The target is a bacterial stress protein, or possibly one domain of it. Its binding site combines a helical stretch, the adjoining loops and part of a β-sheet. Nothing here has been tested at the bench: the structures and all effects on binding are computed predictions.

Target sequence: MVEPEVTSEEMKKEEKELLRHMVIFKFKDDASEEAVARLNDSFNDLPNHIPVIKDFEWGLNDSPESFDQDFTHCYMITFHSEKDRDSVYTPHPKHQEFVASLQPHLGKVFVVDYWAK

Starting design, a 94-residue minibinder: NIREKVINLALEILGKAFPDKNSESYLTKEKMVRENAEAIESLEDLEKAIEKLKAERDLIRKQSNDIDAFVAVEMIFNLIYVFEKILEILKAQQ

The two are predicted to dock like this:
């Protein structure tokens, strides 16, 4: 009988090593469409400079349930470890420059971090 | 003295990472380095400064999701990284 090819321990290890960093933005009412687009492009560019970002996904909020506090831009960033997030991503000059660039335009931010199960 | 070593190493790390030393972001980071290194007279003091920064970060994160708090927390994360790097360097020189 052929042994199963399921490498369930390797799949479980990958799932345990997926640290999700969810960031959700609401921009100020006076933020121009051009400024918002530029900032979105800048966030999308971070994976090109920060190799510990293992996955990057974003989208506009399209929730029909109206419990979203008017947040508009949703981002999910994936790391393999807390060290990658805390010691490489967070202090990275490109990340720090991006965060500073948000300040004139961003009204509020929501952040949730979790290990994928 | 160790305080001056910590400040000089921190500014060297920041200067390499952030080439525009006239930016408001850089000047704020430089001010934070000097303020948080002022009482450091030993490696133990550096370790305590790092733990104090972690506690301050955690307190701010509980307060709100406004942009100013978010930027402050991100700057504190950067300073923790810089000071932890310096702690490694100075321990290696022992």
């Amino acid at each position: 009988m052929v042994e199963p090819e399921v490498t369930s321990e390797e799949m479980k290890k990958e799932e345990k090593e997926l640290l999700r960093h969810m960031v959700i933005f609401k921009f100020k009412d006076d933020a121009s469409e051009e400024a918002v687009a530029r900032l979105n492009d800048s966030f999308n560019d971070l994976p090109n400079h920060i190799p510990v970002i293992k996955d990057f996904e974003w989208g506009l909020n399209d929730s029909p349930e109206s419990f979203d506090q008017d947040f508009t831009h949703c981002y999910m960033i994936t790391f393999h470890s807390e060290k990658d997030r805390d010691s490489v991503y967070t202090p990275h000059p490109k990340h720090q420059e991006f965060v500073a660039s948000l300040q004139p335009h961003l009204g509020k931010v929501f952040v949730v971090d979790y290990w994928a199960k | 003295n160790i305080r001056e070593k910590v400040i000089n190493l921190a500014l060297e790390i920041l200067g390499k990472a952030f080439p525009d030393k006239n930016s408001e972001s850089y000047l704020t980071k430089e001010k934070m380095v000097r303020e948080n290194a002022e009482a450091i007279e030993s490696l133990e003091d550096l370790e305590k400064a790092i733990e104090k920064l972690k506690a301050e970060r955690d307190l701010i994160r509980k307060q709100s999701n406004d942009i100013d708090a978010f930027v402050a927390v991100e700057m504190i994360f950067n300073l923790i990284y810089v000071f932890e790097k310096i702690l490694e360097i100075l321990k290696a020189q022992q």

The binder meets the target mainly through its fourth helix, which runs from target Leu106 and Val109, past Val99 and Gln96, toward Pro91 and Ser87. Binder Ala17 and Phe18 sit by target Pro93, and binder Lys29 reaches target Gln96. Each mutant is built on and compared with the working design, the highest-ranked sequence so far.

The first mutant is D66Y/F70W. Binder Asp66, in the loop before the fourth helix, only grazes target Val109, while Phe70, within that helix, rests on target Val99 and Val109. The mutant ranks lower and is set aside. It cannot be placed reliably on the target, so there are no new contacts to interpret. Two larger side chains may crowd this end of the interface, but neither can be blamed individually.

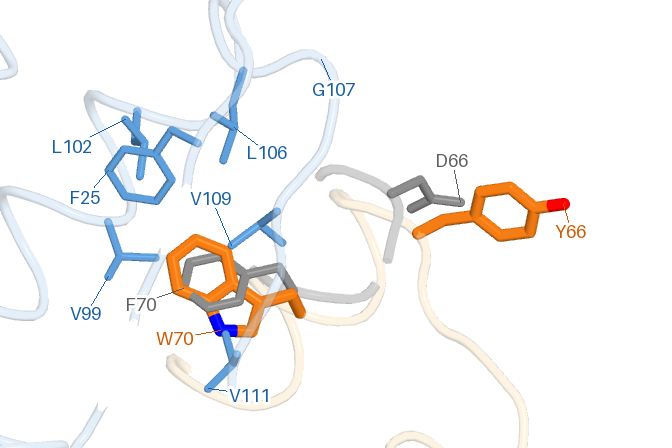
D66Y/F70W near target Phe25, Val99, Leu102, Leu106 and Val109, with old side chains in gray, new ones in orange and target residues in blue. Here and below, any dashes link polar atoms that lie close in one sampled model; the discussion ignores those that don't recur across predictions.

F18I/F77R replaces two aromatic rings. Binder Phe18, in the loop after the first helix, touches target Pro93, Gln96 and Glu97, and Phe77, in the fourth helix, lies against target Thr90. Predicted affinity decreases, and the working design stands. The modelled binding mode is too uncertain to show why. A lost ring at 18 and a new charge at 77 are both possible causes.

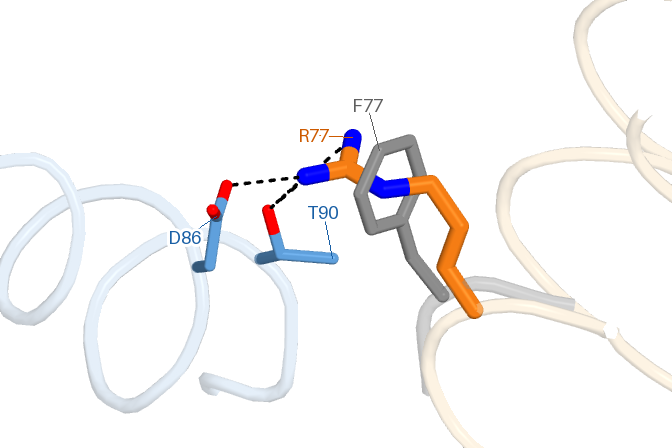
F77R beside target Asp86 and Thr90.

N65F changes a binder loop residue that makes only glancing contact with target Val109. The ranking is essentially unchanged, so Asn65 stays. Phe65 lies against target Lys108 and Phe110 and forms a main-chain hydrogen bond with Val109. Binder Ile67 also meets target Gly107 and bonds to it backbone to backbone. The contacts do not explain why these additions bring no benefit.

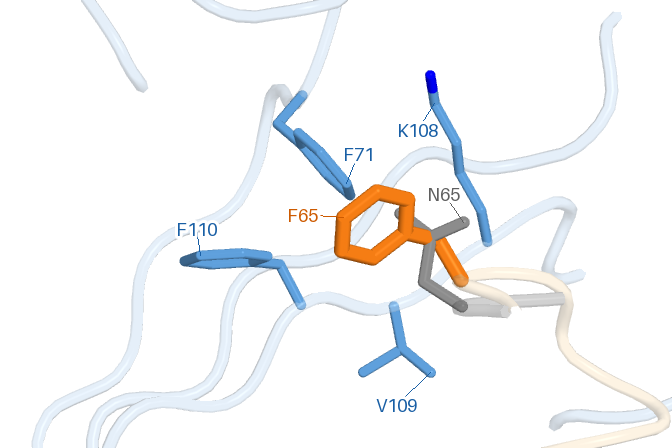
N65F with target Phe71, Lys108, Val109 and Phe110.

I67G removes a side chain at the start of the fourth helix, where isoleucine leans on target Gln103 and Leu106. The replacement is predicted to stabilize the complex and enters the working design. The Gly67 backbone hydrogen-bonds to that of target Gly107, and binder Phe70 trades target Val99 for Leu102 and Leu106. Glycine probably lets the helix settle closer to the target strand, seating the neighboring ring among the leucines.

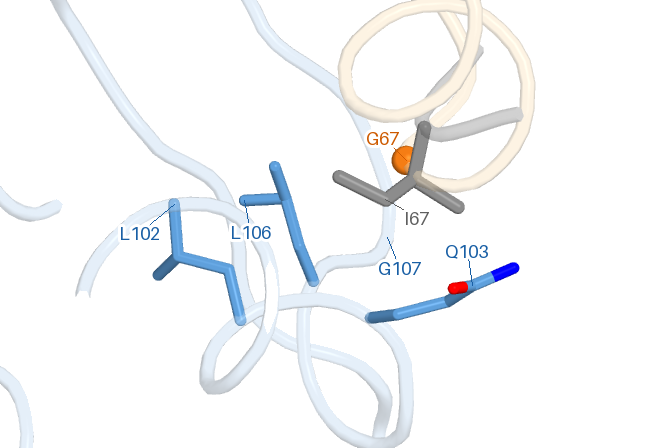
I67G with target Leu102, Gln103, Leu106 and Gly107.

Next comes A17Q/F77G. Binder Ala17, in the first helix, touches target Pro93, and Phe77 covers target Thr90. Predicted affinity increases sharply, and both replacements are carried forward. Gln17 hydrogen-bonds to the backbone of target Pro91, Gly77 scarcely reaches Thr90, and binder Asn78 gains contact with Pro91, while binder Phe18 loses target Glu97. The new bond may help, as may the space freed by removing the ring, but this mutant cannot separate the two.

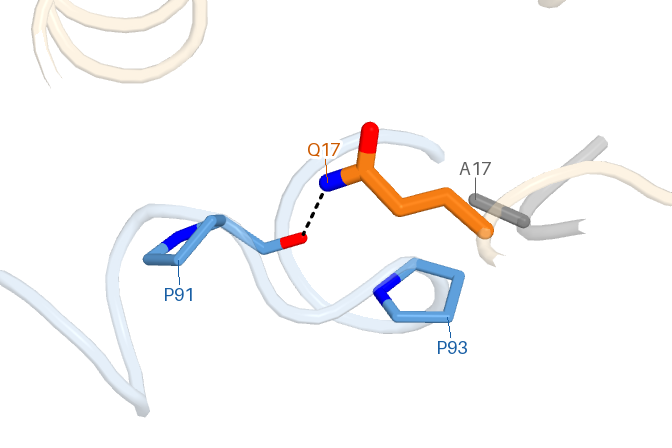
A17Q beside target Pro91 and Pro93.

N78W puts tryptophan in the fourth helix where asparagine touches target Pro91 and Gln96. This mutant ranks far higher and becomes the working design. Trp78 has the same partners, while binder Gln17 adds target Pro93 and binder Phe18 shifts from target Gln96 to Glu97. The broad indole presumably covers the proline ring and the glutamine side chain more fully than a small polar amide can.

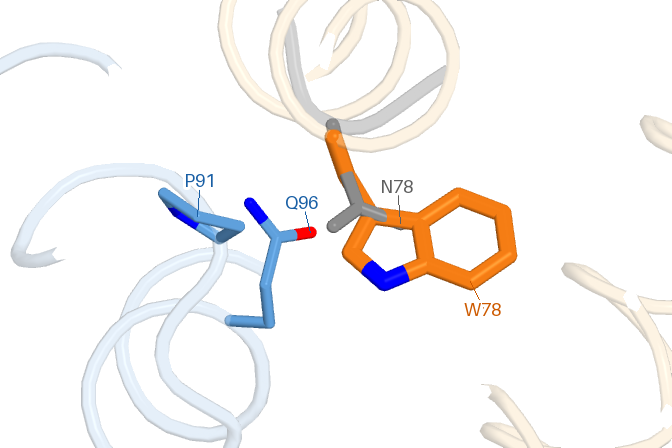
N78W with target Pro91 and Gln96.

Q17S/F70A shortens two side chains. Binder Gln17 bonds to the target Pro91 backbone and touches Pro93, and Phe70 now sits among target Phe25, Leu102, Leu106 and Val109. The pair is predicted to destabilize the complex and is dropped. Ser17 keeps Pro93 but lacks the hydrogen bond, and Ala70 only brushes target Val99 and Leu106. Among other shifts, the backbone bond from binder Gly67 moves from target Gly107 to Leu106. Lost reach at either replaced position could account for the decline.

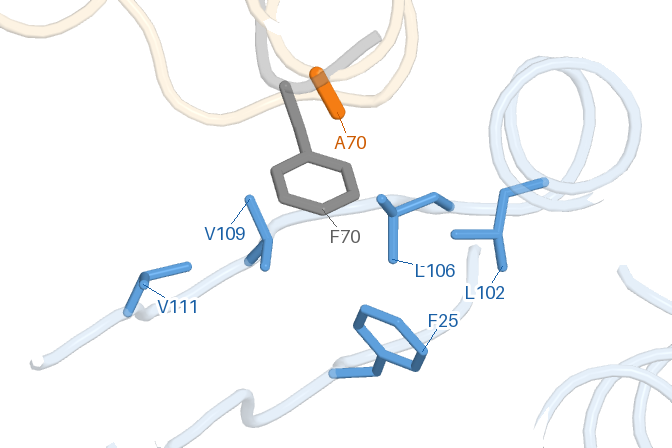
F70A with target Phe25, Leu102, Leu106, Val109 and Val111.

F70P changes only the binder ring that lies among target Phe25, Leu102, Leu106 and Val109. A large decrease in predicted affinity follows, and Phe70 is retained. Pro70 still touches Leu106 and Val109 but reaches neither Phe25 nor Leu102. It probably leaves this hydrophobic patch underfilled, and with no backbone NH it may also disturb the helix.

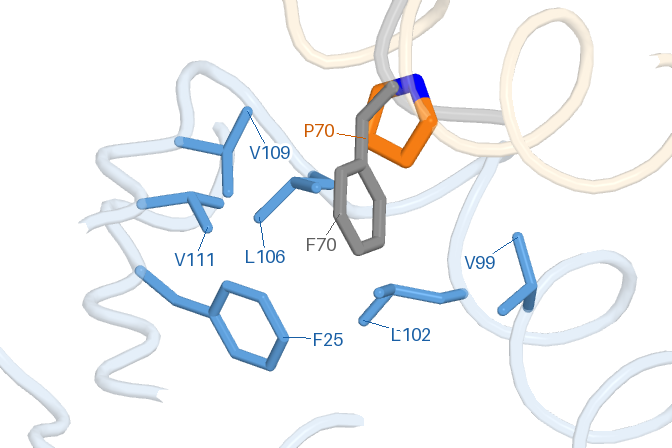
F70P with target Phe25, Val99, Leu102, Leu106, Val109 and Val111.

In E74T, the outgoing glutamate on the fourth helix contacts target His95 and Val99 and has a backbone-mediated hydrogen bond with Gln96. Predicted affinity holds about level, and Glu74 stays. Thr74 keeps that bond and the Val99 contact but gives up His95, so the negative charge appears dispensable. Binder Phe70 picks up Val99, and Gly67 loses its bond to target Gly107, which suggests that this bond alone does not explain the value of glycine.

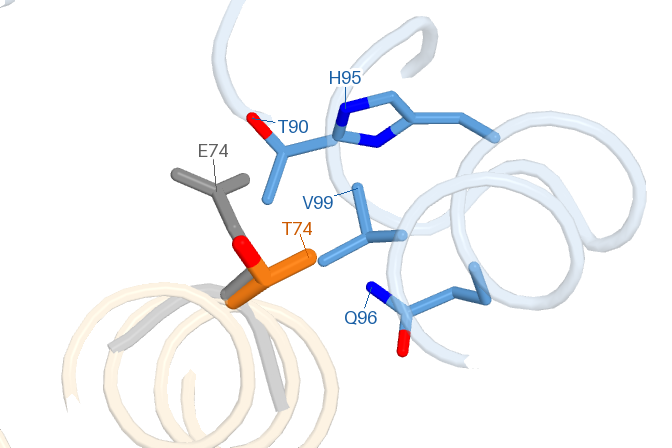
E74T beside target Thr90, His95, Gln96 and Val99.

W78V exchanges the binder indole on target Pro91 and Gln96 for a small branched side chain. The mutant ranks lower, leaving Trp78 in place. Val78 touches the same residues, although binder Glu74 loses target His95 and Phe18 moves from target Glu97 back to Gln96. Since both asparagine and valine trail tryptophan, the area covered seems to matter more than simply being nonpolar.

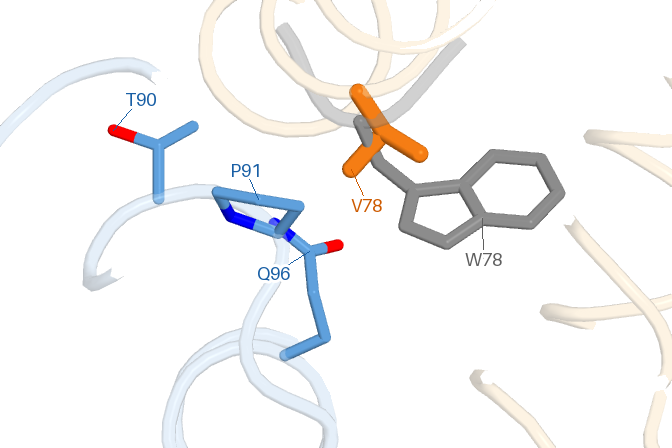
W78V with target Thr90, Pro91 and Gln96.

G67I/D68L alters adjacent residues at the start of the fourth helix, where Gly67 bonds to the target Gly107 backbone and Asp68 hydrogen-bonds to target Gln103. Together they are predicted to destabilize the complex severely, and neither is kept. Ile67 lies on target Leu102, Gln103 and Leu106, Leu68 touches Gln103, and both hydrogen bonds disappear. Binder Phe70 leaves target Phe25, Leu102 and Leu106 for Val99 and Val111. Bulk at 67 probably pushes the ring out of its seat, and the lost polar bond at 68 may add to the cost.

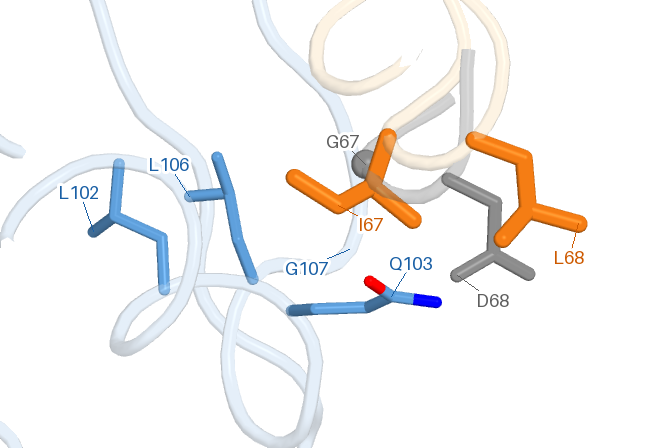
G67I/D68L with target Leu102, Gln103, Leu106 and Gly107.

Q17F/F18E acts at the end of the first helix, where binder Gln17 engages target Pro91 and Pro93, and Phe18 rests against target Pro93 and Glu97. This mutant ranks far lower and is discarded. Phe17 touches Pro93 but cannot make the side-chain hydrogen bond, and Glu18 finds no lasting partner. Binder Lys29 also loses its packing against target Gln96. Both replacements plausibly weaken the modelled hold around the prolines.

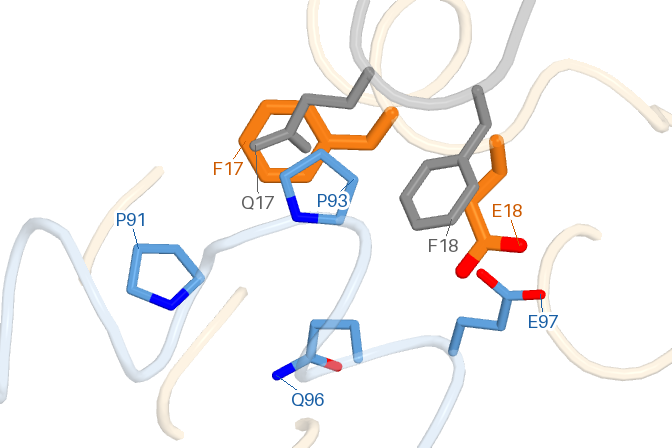
Q17F/F18E near target Pro91, Pro93, Gln96 and Glu97.

F18E alone replaces the binder ring on target Pro93 and Glu97 while leaving Gln17 intact. Predicted affinity decreases, so Phe18 remains. Glu18 again has no persistent contact with the target, and binder Phe70 adds target Val111. A carboxylate is likely a poor cover for proline and may be repelled by Glu97. The decline is milder than with Q17F/F18E, implying that Q17F carries its own cost in that pair.

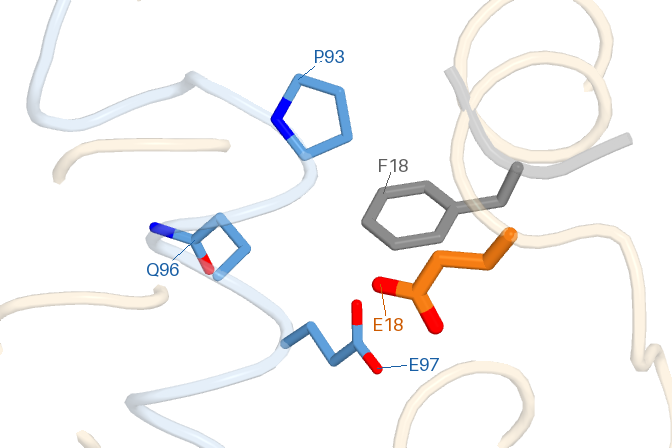
F18E near target Pro93, Gln96 and Glu97.

Q17L substitutes a nonpolar side chain for the binder glutamine that bonds to target Pro91 and touches Pro93. It is predicted to destabilize the complex and is not adopted. Leu17 preserves the Pro93 contact without the hydrogen bond, and binder Phe18 gains target Gln96. Alanine, serine, phenylalanine and leucine all touch Pro93 from this position, so the likely advantage of glutamine is a donor long enough to reach the Pro91 carbonyl.

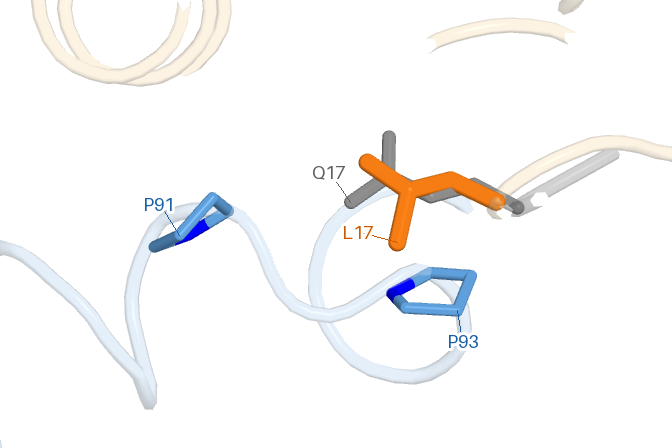
Q17L beside target Pro91 and Pro93.

G67Y places an aromatic ring where the binder glycine bonds to the backbone of target Gly107. Predicted affinity decreases steeply, and Gly67 stays. Tyr67 hydrogen-bonds to the target Ala100 backbone and contacts Leu102, Gln103 and Leu106, but the Gly107 bond is gone and binder Val71 loses Gln103. As with isoleucine, the side chain seems to obstruct a close fit of the helix, despite making contacts of its own.

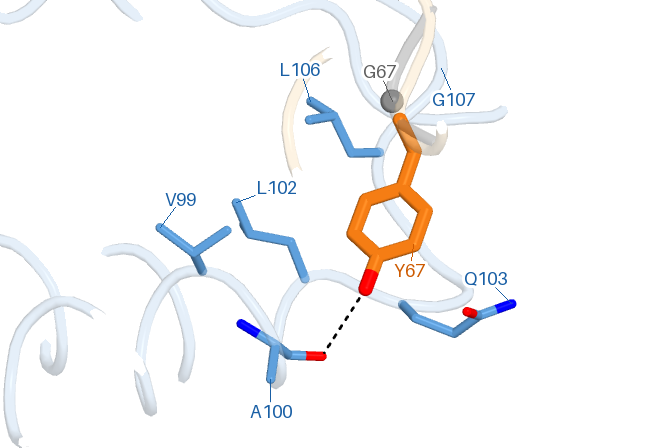
G67Y with target Ala100, Leu102, Gln103, Leu106 and Gly107.

Y81F takes the hydroxyl off a fourth-helix tyrosine that lies against target Ser87 and Pro91. The mutant ranks about even with the working design, which keeps Tyr81. Phe81 makes the same contacts, suggesting that the hydroxyl contributes little.

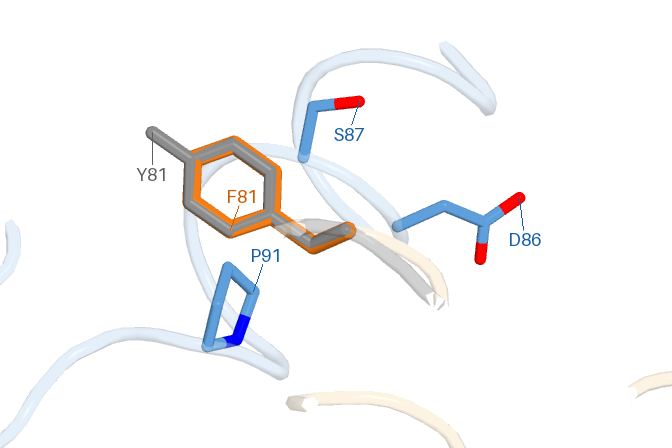
Y81F with target Asp86, Ser87 and Pro91.

E56N removes a charge from the binder's third helix, at a position with no sustained target contact. Predicted affinity hardly moves, and the replacement is left out. Asn56 also stays clear of the target, the likely reason it makes no difference.

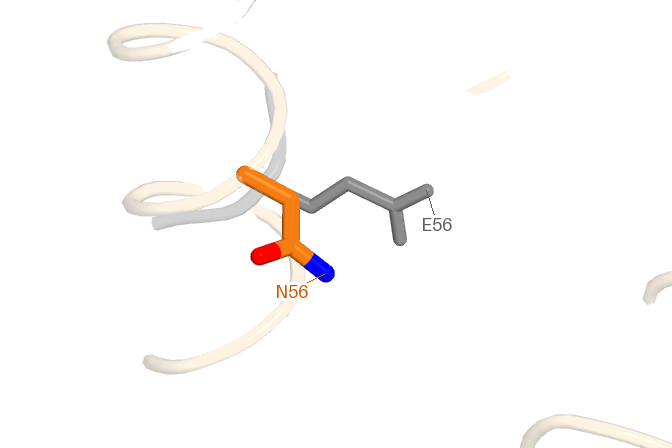
E56N, with no target residue near enough to be drawn.

M75S shortens a fourth-helix methionine that just skims target Gln96. The complex is predicted to be about as stable as before, and Met75 is kept. Ser75 has the same marginal contact, so the position appears peripheral to the interface.

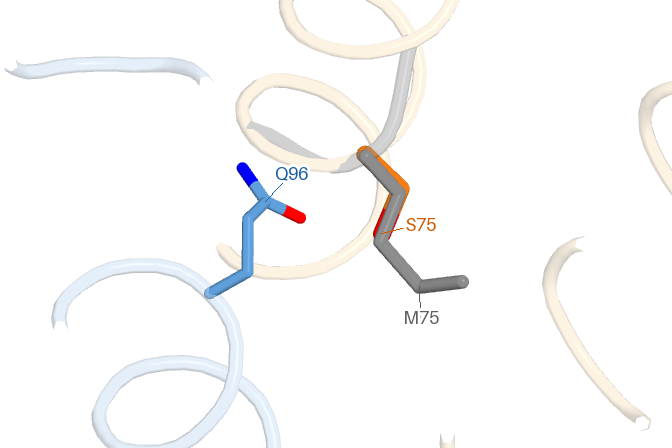
M75S beside target Gln96.

K29S/Y81F combines replacements on the second and fourth helices. Binder Lys29 lies along target Gln96 and hydrogen-bonds to it, while Tyr81 touches target Ser87 and Pro91. The mutant ranks lower and is not carried forward. Ser29 no longer engages the target, whereas Phe81 keeps its partners. Because Y81F alone is neutral, the loss probably comes from K29S, serine being too short to reach Gln96.

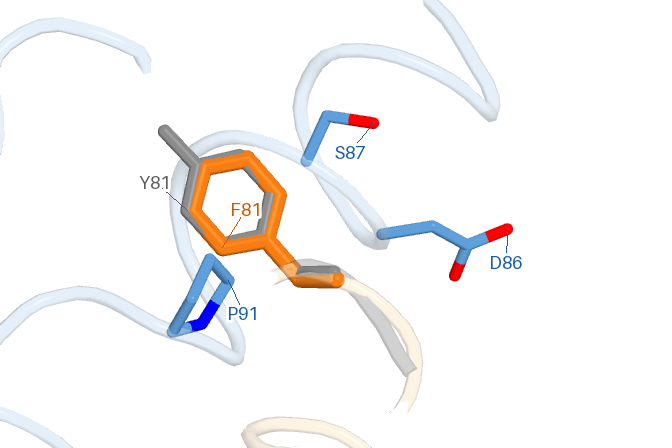
Y81F beside target Asp86, Ser87 and Pro91.

The best design overall is the working design carrying A17Q/I67G/F77G/N78W. It ranks far higher than the start, and its interface is predicted with confidence.

Final sequence: NIREKVINLALEILGKQFPDKNSESYLTKEKMVRENAEAIESLEDLEKAIEKLKAERDLIRKQSNDGDAFVAVEMIGWLIYVFEKILEILKAQQ

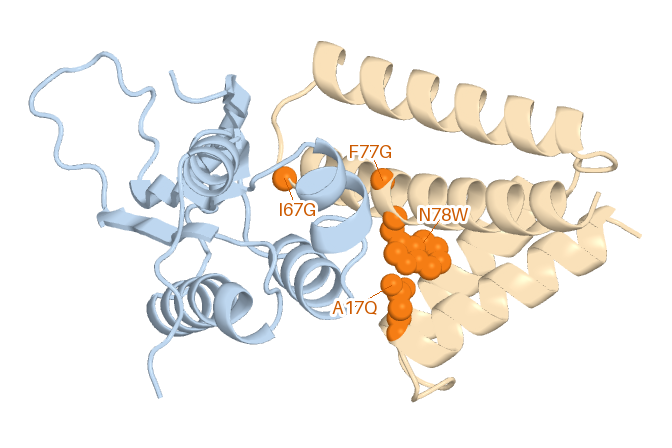
The whole final complex, with the target in pale blue, the binder in pale orange and side chains that differ from the start as orange spheres.

Against this target, the predictions favor a closely seated helix with two aromatic anchors. Binder Phe70 fills the hydrophobic patch of target Phe25, Leu102, Leu106 and Val109, and a broad ring at binder 78, tryptophan here, covers target Pro91 and Gln96. Glycine is preferred at binder 67, apparently to leave room near the target strand. Outside that helix, they favor a long hydrogen-bond donor such as Gln17 for the target Pro91 backbone, the Phe18 ring against target Pro93, and the reach of Lys29 to target Gln96. Binder Gly77 is supported only in combination with Gln17.

Binder positions 56, 65, 74, 75 and 81 each tolerate the replacement tried, without predicted gain. The predictions argue against bulk at 67, proline and probably other small residues at 70, a small side chain at 78 or 29, a nonpolar residue at 17 and an acidic one at 18.